# Fitting a helical minibinder to an SgcJ/EcaC family oxidoreductase

How can a pair of helices complement a surface that mixes oily side chains with charged and polar ones, many of them on loops? That is the chemical problem posed by this site on the target, an SgcJ/EcaC family oxidoreductase from Micrococcales. All structures and binding outcomes here are computed predictions, not measurements.

Target sequence: MTLFSEFTEAFNAHDAAQLADLFTEDANFVNIFGQFMPGRDGIESGHADAFDSRIAVADLNLDKVKVVDVDSEVVVMYGFWTLKQPDGADAALSVPDGSGILTGVAECAGREWRFAAVSNTRVTPAPS

Starting binder, 63 residues: MKESERIANMVNFYAHYFYFLGEGYKEKFQNAKDEKDIKELIEEAKKDFKKLLNAFLEFLDKQ

Here is the predicted structure of the unmutated complex.
């Protein structure tokens, strides 16, 4: 079970506390809008605000994960996701279907892996 | 995080959803086949943008 699998599980459950627990206390998150969420507390409150809104936060499907070992206690991770609206979602109040890549730095402390940093990039179709 | 920064982030959050809804309608209008389709899309767009605006205003009212 990867940290990005746990991330998508918490995200899809709309559980901001479960999501934030995957991060170190001083970790930072940058979302697809470029918003900076400082610390575990900022990650929790930022996601809670989005989950509590009338905007239907669509399910993230984790398609694959790539892990690059930095050393025995630090890795760089890439989570390739697709976003699919839940059945019956109101298009006026939901994000369009799409894909993106979560880039994370994870560290091990006390035999527990947590994200020290995550940034989320939504794939923008290239202009042609 | 300061309350003002949290609110600023949510204002920007809603701005992005207004953009997404606009992009969706840009595509729908580009694919419209006739004047009947265009008139129907106009009414649909008005309904959807009002709905999104109301969601944003409800957020602001709770602050």
């Amino acid at each position: 079970m990867t940290l990005f699998s746990e991330f998508t599980e918490a995200f899809n459950a709309h559980d901001a506390a479960q999501l934030a627990d995957l991060f170190t206390e001083d970790a930072n998150f940058v979302n697809i809008f470029g918003q900076f969420m400082p610390g575990r507390d900022g990650i929790e409150s930022g996601h809670a605000d989005a989950f509590d809104s009338r905007i239907a936060v669509a399910d993230l499907n984790l398609d694959k994960v790539k892990v690059v070992d930095v050393d025995s206690e630090v890795v760089v991770m890439y989570g390739f996701w697709t976003l699919k609206q839940p059945d019956g979602a109101d298009a006026a109040l939901s994000v369009p279907d799409g894909s993106g890549i979560l880039t994370g730095v994870a560290e091990c402390a006390g035999r527990e892996w947590r994200f020290a940093a995550v940034s989320n990039t939504r794939v923008t179709p290239a202009p042609s | 995080m300061k309350e003002s920064e949290r609110i600023a982030n949510m204002v920007n959050f809603y701005a992005h959803y207004f953009y997404f809804l606009g992009e969706g309608y840009k595509e729908k209008f580009q694919n419209a086949k006739d004047e009947k389709d265009i008139k129907e899309l106009i009414e649909e767009a008005k309904k959807d943008f009002k709905k999104l605006l109301n969601a944003f205003l409800e957020f602001l009212d709770k602050q």

Each trial alters the running best, which is initially the starting binder. Edits always refer to binder residues.

## Where both helices meet the target

Problem 1. Is the A55V version a better binder than the running best?

Solution. No, they are predicted to be on par, so the edit is not kept. On helix 2, A55 rests against target R54. Valine also reaches target L93, but binder E58 stops packing against R54, which may offset the gain.

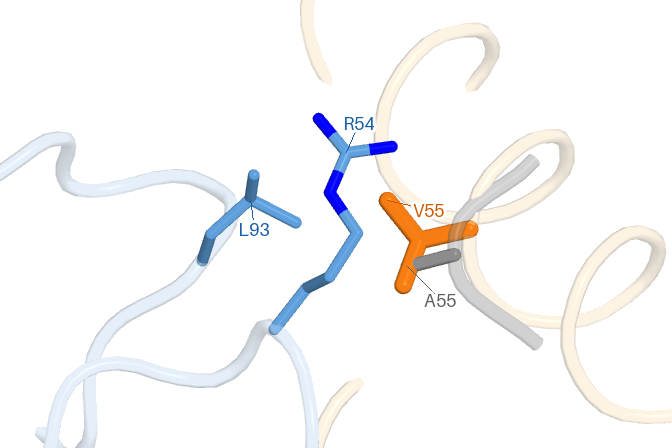
A55V beside target R54 and L93, with the old side chain gray, the new one orange and target residues blue. Throughout, dashed lines are the polar contacts of just the one model drawn; some don't hold up in repeat predictions, and the text doesn't count them.

Problem 2. Do R6K, Y17R and L21Y together strengthen, weaken or preserve binding?

Solution. They weaken it, by this prediction. On helix 1, R6 originally forms a salt bridge with target D49, Y17 lies against target F33, I55, S94 and V95, and L21 grazes target A91 and A92. The variant cannot be placed reliably on the target. A charge among position 17's largely nonpolar neighbours may be costly, but no edit is isolated.

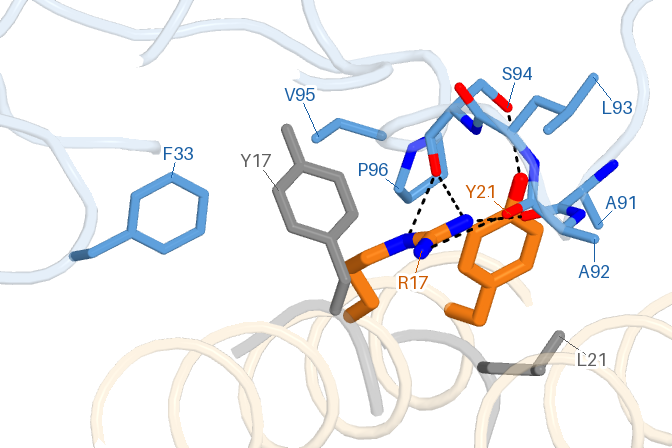
Y17R and L21Y with target F33 and the stretch from A91 to P96.

Problem 3. What is the expected binding outcome of N12Y, F20W and K51S?

Solution. Binding is expected to diminish. Beforehand, N12 hydrogen-bonds to target Q35, F20 meets target F33, V95 and P96, and K51 pairs with target D90 while touching L93. The variant's position is uncertain, so contacts cannot show which edit is responsible.

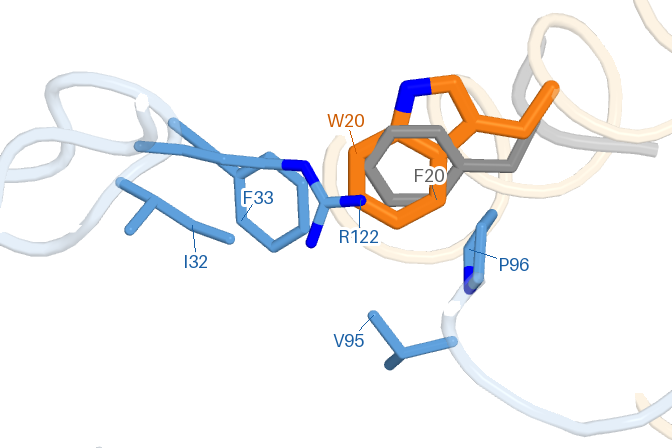
F20W among target I32, F33, V95, P96 and R122.

Problem 4. Does F20L make a better binder than the running best?

Solution. No, it is predicted to be poorer. The ring of F20 on helix 1 covers target F33, V95 and P96, whereas the leucine variant has no dependable bound arrangement. A smaller, branched side chain may cover this nonpolar patch less well.

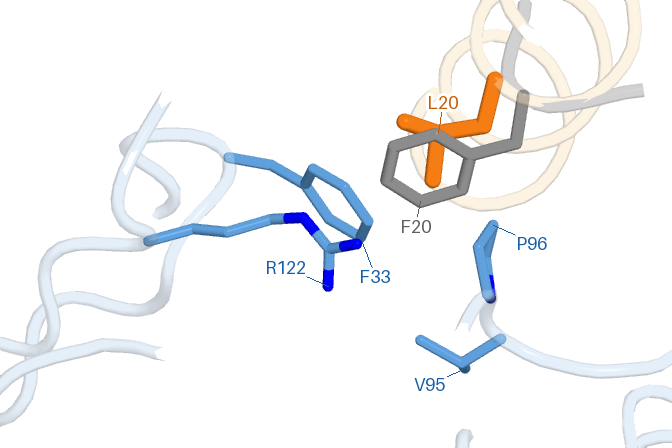
F20L with target F33, V95, P96 and R122.

Problem 5. Would D48L, A55D and E58K together strengthen, weaken or preserve binding?

Solution. The computed estimate is that they weaken it. On helix 2, D48 touches target A92 near the like-charged D90, while A55 and E58 contact target R54, the latter through a salt bridge. No trustworthy placement emerges afterward. Lysine could repel R54, outweighing any relief near D90, although the edits' effects cannot be separated.

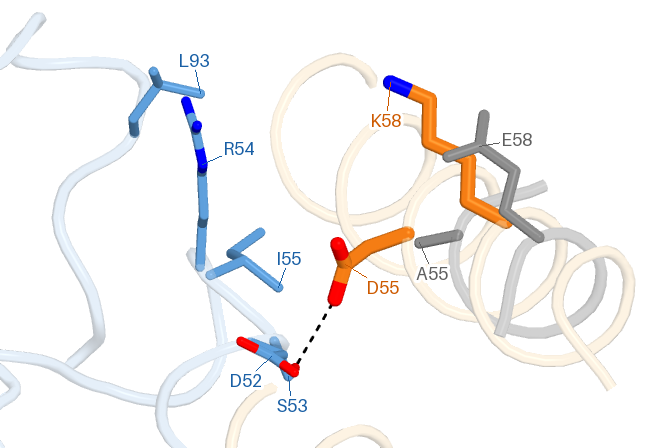
A55D and E58K near target D52, S53, R54, I55 and L93.

## Helix 1 along the target's loops and strand

Problem 6. What should Y14L do to binding?

Solution. It probably diminishes binding, as modelled, and the starting binder remains the running best. Y14 leans on target I55, and with leucine the binder's placement becomes unclear. Hydrophobicity alone seems insufficient here, so tyrosine's reach, flat ring or hydroxyl may matter.

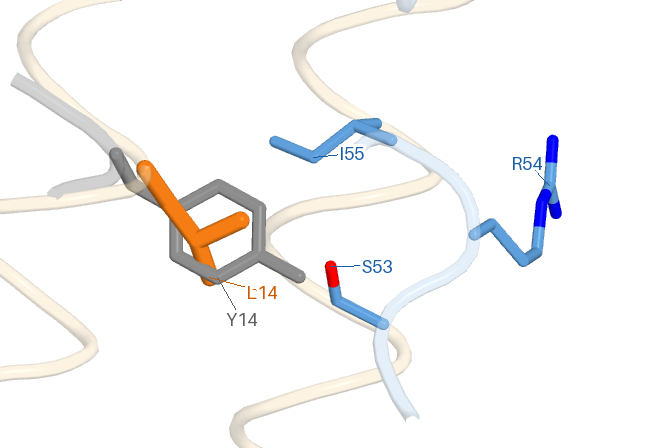
Y14L beside target S53, R54 and I55.

Problem 7. Is the Y17M version a better binder than the running best?

Solution. Yes, it is predicted to be far better and becomes the running best. Methionine keeps tyrosine's contacts with target I55, S94 and V95 but gives up F33, and binder F13 loses target A50. Those losses do not explain the gain. Perhaps a flexible, nonpolar chain fits this space more comfortably than a rigid ring with a polar tip.

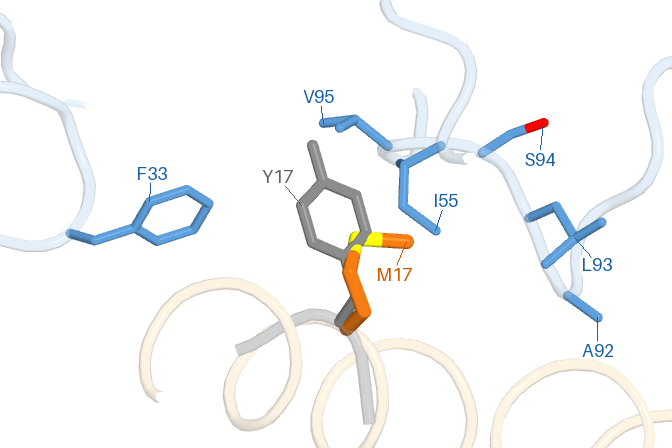
Y17M among target F33, I55 and A92 through V95.

Problem 8. Does F20W, made alone, strengthen, weaken or preserve binding?

Solution. It strengthens predicted binding and is carried forward. In the running best, F20 touches target F33 and P96. Tryptophan adds target V95 and R122, while binder F13 gains target V57. The broader ring plausibly covers more of the patch, consistent with leucine's poorer showing. The setback in trial 3 may therefore reflect the accompanying edits or the tyrosine then at position 17.

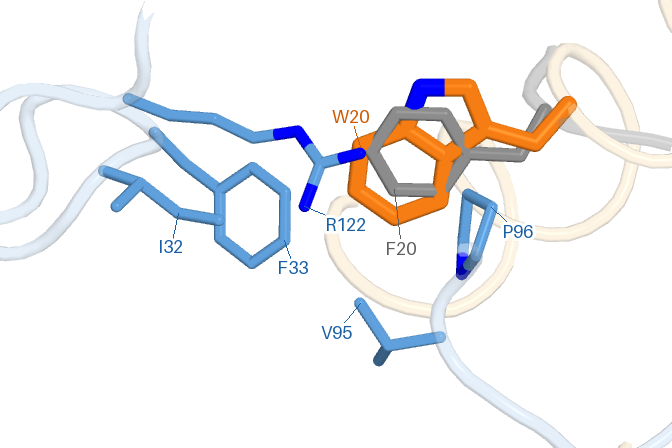
F20W with target I32, F33, V95, P96 and R122.

Problem 9. What is the expected outcome of combining N12Q, G24Y and A55V?

Solution. Improved binding is expected, and all three edits join the running best. Q12 retains the hydrogen bond to target Q35 and now packs against it too. Y24 reaches target A91, where glycine had no lasting contact, and V55 on helix 2 adds target L93 to R54.

Elsewhere, binder L21 gains target A91, binder F13 loses target V57, and binder K51 stops packing against target D90. Wider packing may explain the benefit. A55V made little difference alone in the starting binder, but no single edit can be credited here.

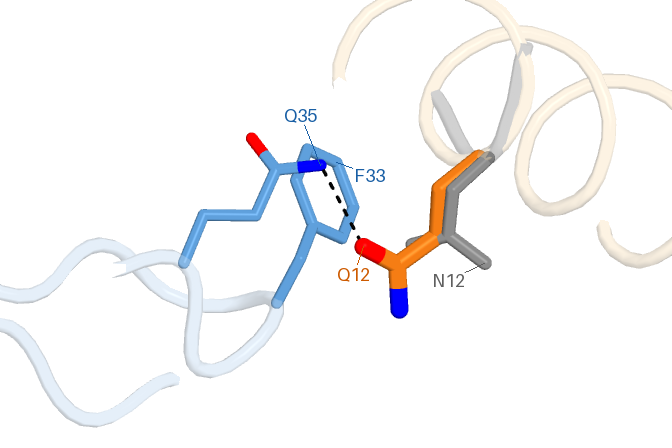
N12Q beside target F33 and Q35.

## Around the helices and their target-facing side

Problem 10. Does E40K make a better binder than the running best?

Solution. No, the two are modelled as comparable, and E40 stays. Neither side chain at this helix 2 position contacts the target steadily, which likely explains why reversing the charge matters little.

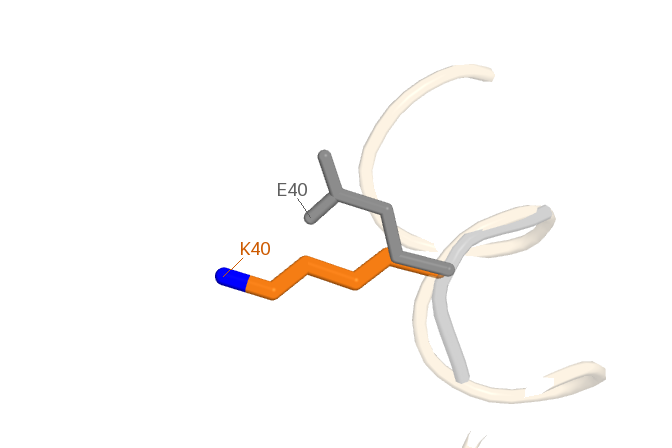
E40K, with no target residue near enough to draw.

Problem 11. Would I42K strengthen, weaken or preserve binding?

Solution. It preserves binding, by this prediction, and is not adopted. Lysine replaces a nonpolar helix 2 side chain with a charged one, but neither engages the target consistently.

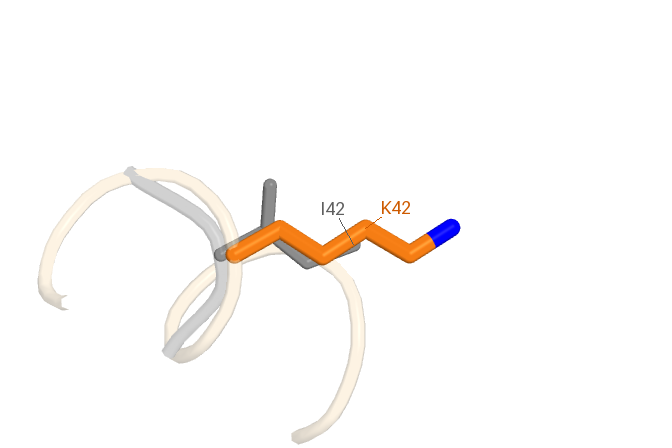
I42K, with no target residue within drawing range.

Problem 12. What effect on binding is expected from E3T?

Solution. Probably little, as computed, so the running best stands. Near the start of helix 1, neither glutamate nor threonine has a stable target partner, and the negative charge appears dispensable.

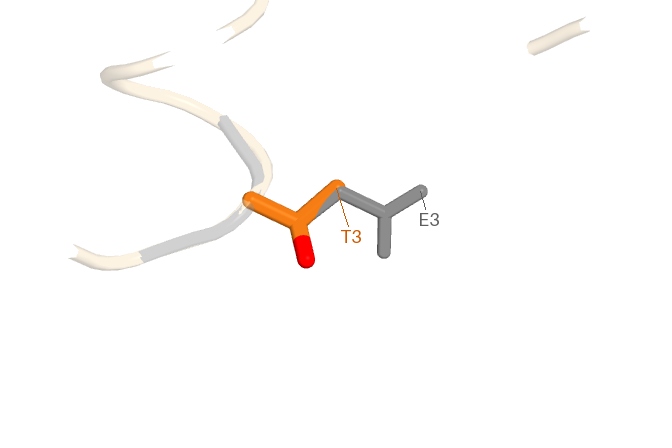
E3T, with no target residue close enough to show.

Problem 13. Is the M17E version a better binder than the running best?

Solution. No, it is predicted to be far poorer, and methionine stays. M17 now nestles against target I55, L93, S94 and V95. Glutamate retains only I55 and V95, and binder R6 loses target S45. Stripping water from a carboxylate among nonpolar neighbours is probably expensive. The poorer combination containing Y17R fits the same reading.

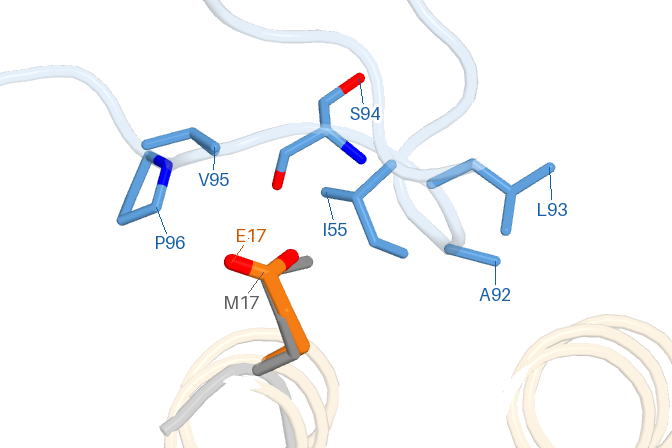
M17E among target I55 and A92 through P96.

Problem 14. Does N54D strengthen, weaken or preserve binding?

Solution. Modelled binding is preserved, and the edit is left behind. Although it adjoins binder V55 on helix 2, position 54 makes no persistent target contact as either an amide or an acid.

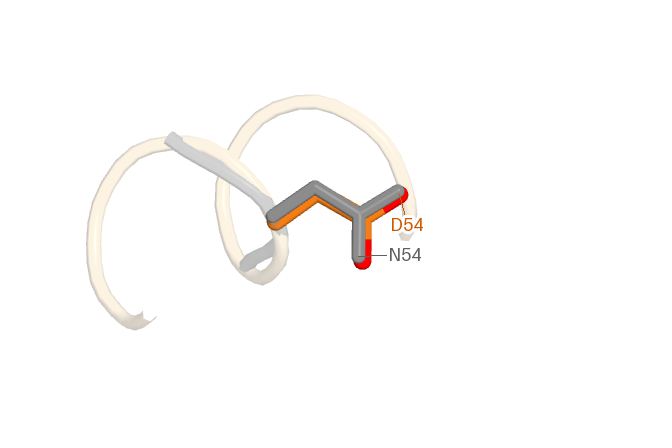
N54D, with no target residue near enough to appear.

## Opposite target D49 and R54

Problem 15. What is the expected binding outcome of R6L?

Solution. Binding is expected to stay about the same, so R6 remains. Leucine keeps the contact with target S45 but cannot form the salt bridge to D49. Meanwhile, binder M1 gains target M37, and binder Q12 hydrogen-bonds to the backbone of target F33. Either these compensate or the bridge contributes little.

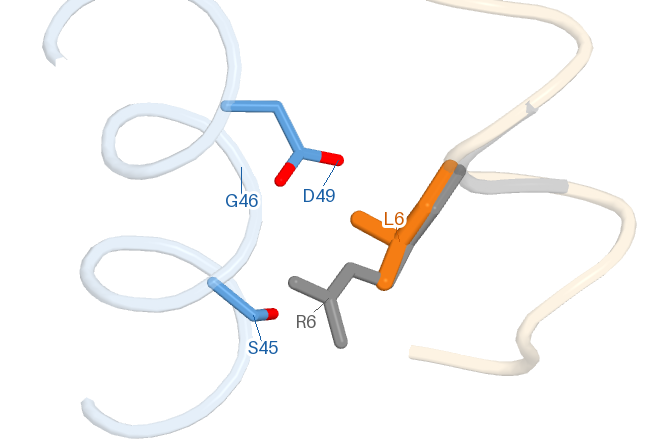
R6L beside target S45, G46 and D49.

Problem 16. Does E58Y make a better binder than the running best?

Solution. No, it is predicted to bind less well and is dropped. Tyrosine exchanges the salt bridge to target R54 for a hydrogen bond and packing with that residue. Binder Y14 also gains a hydrogen bond to the backbone of target S53, and binder K51 packs against target D90 again. Charge pairing seems worth more than these additions, in keeping with the poorer combination containing E58K.

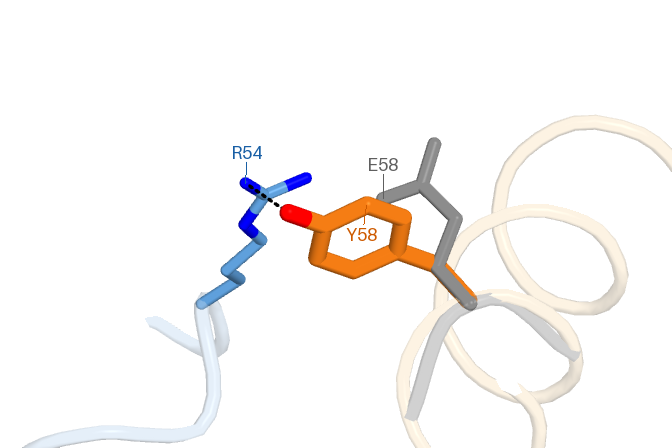
E58Y beside target R54.

## Around target F33, I55 and the A91 loop

Problem 17. Would H16R strengthen, weaken or preserve binding?

Solution. It preserves binding in this computed estimate, and H16 stays. Both side chains lie against target F33 from helix 1. Arginine's long chain and flat end may offer a surface comparable to histidine's ring.

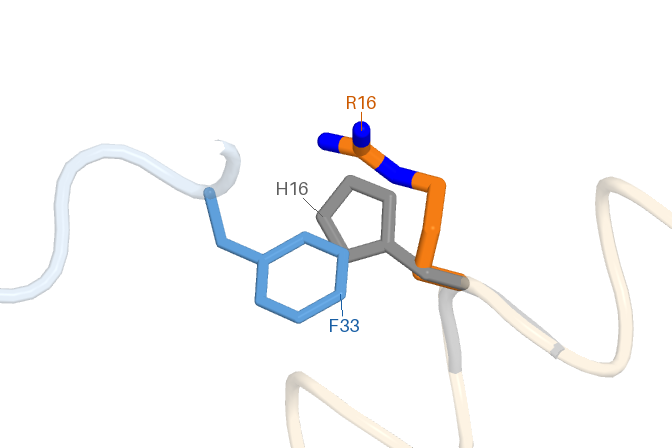
H16R beside target F33.

Problem 18. What should Y24F do to binding?

Solution. Predicted binding is essentially unchanged, and Y24 is retained. Either ring reaches from helix 1 to target A91, suggesting that the hydroxyl adds little.

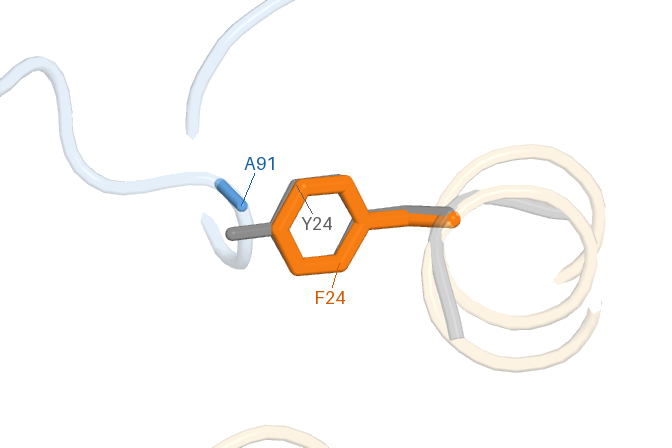
Y24F beside target A91.

Problem 19. Is the L52M version a better binder than the running best?

Solution. No, it is predicted to be much poorer, so leucine stays. From helix 2, L52 only brushes target I55, A92 and L93. Methionine packs against I55 and A92, but binder M17 loses target L93. The longer chain may disturb the fit around M17, gaining its own contacts at a neighbour's expense.

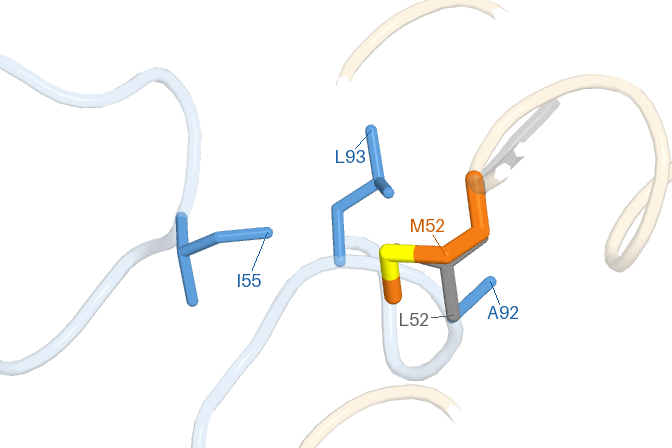
L52M with target I55, A92 and L93.

## The whole interface

The overall best is the design from trial 9, carrying N12Q, Y17M, F20W, G24Y and A55V. It is predicted to bind far better than the starting binder, and its interface is modelled with confidence.

Final sequence: MKESERIANMVQFYAHMFYWLGEYYKEKFQNAKDEKDIKELIEEAKKDFKKLLNVFLEFLDKQ

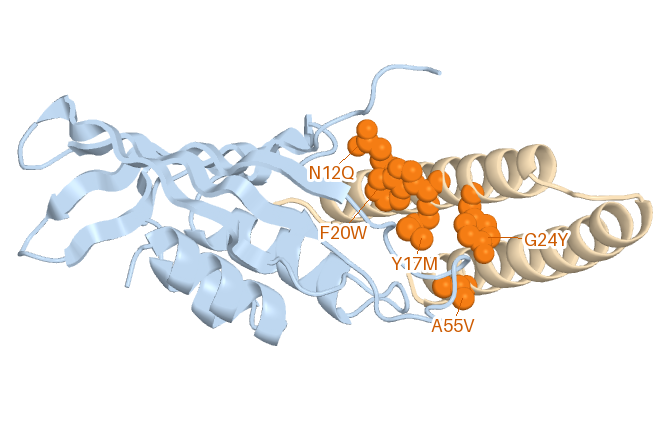
The final complex, with the target pale blue, the binder pale orange and side chains that differ from the start as orange spheres.

The predictions favor a largely nonpolar helix 1 face against target F33, I55 and the loop from L93 to P96. On the binder, that means flexible, uncharged methionine at 17, a broad aromatic ring at 20, ideally tryptophan, and tyrosine over leucine at 14. Binder F13 also lies on this patch, though it is never varied.

Around that core, binder Q12, Y24 and V55 are favored as a group, meeting target Q35, A91 and the R54 and L93 pair, respectively. Phenylalanine serves about equally at 24. On helix 2, the predictions prefer negatively charged glutamate at 58, opposite target R54, and leucine at 52. Binder positions 6 and 16 tolerate the replacements tried, as do 3, 40, 42 and 54, which lack steady target contacts.

For predicted binding, the changes to avoid are a charge at 17, leucine in place of the rings at 14 or 20, loss of the acid at 58, and methionine at 52.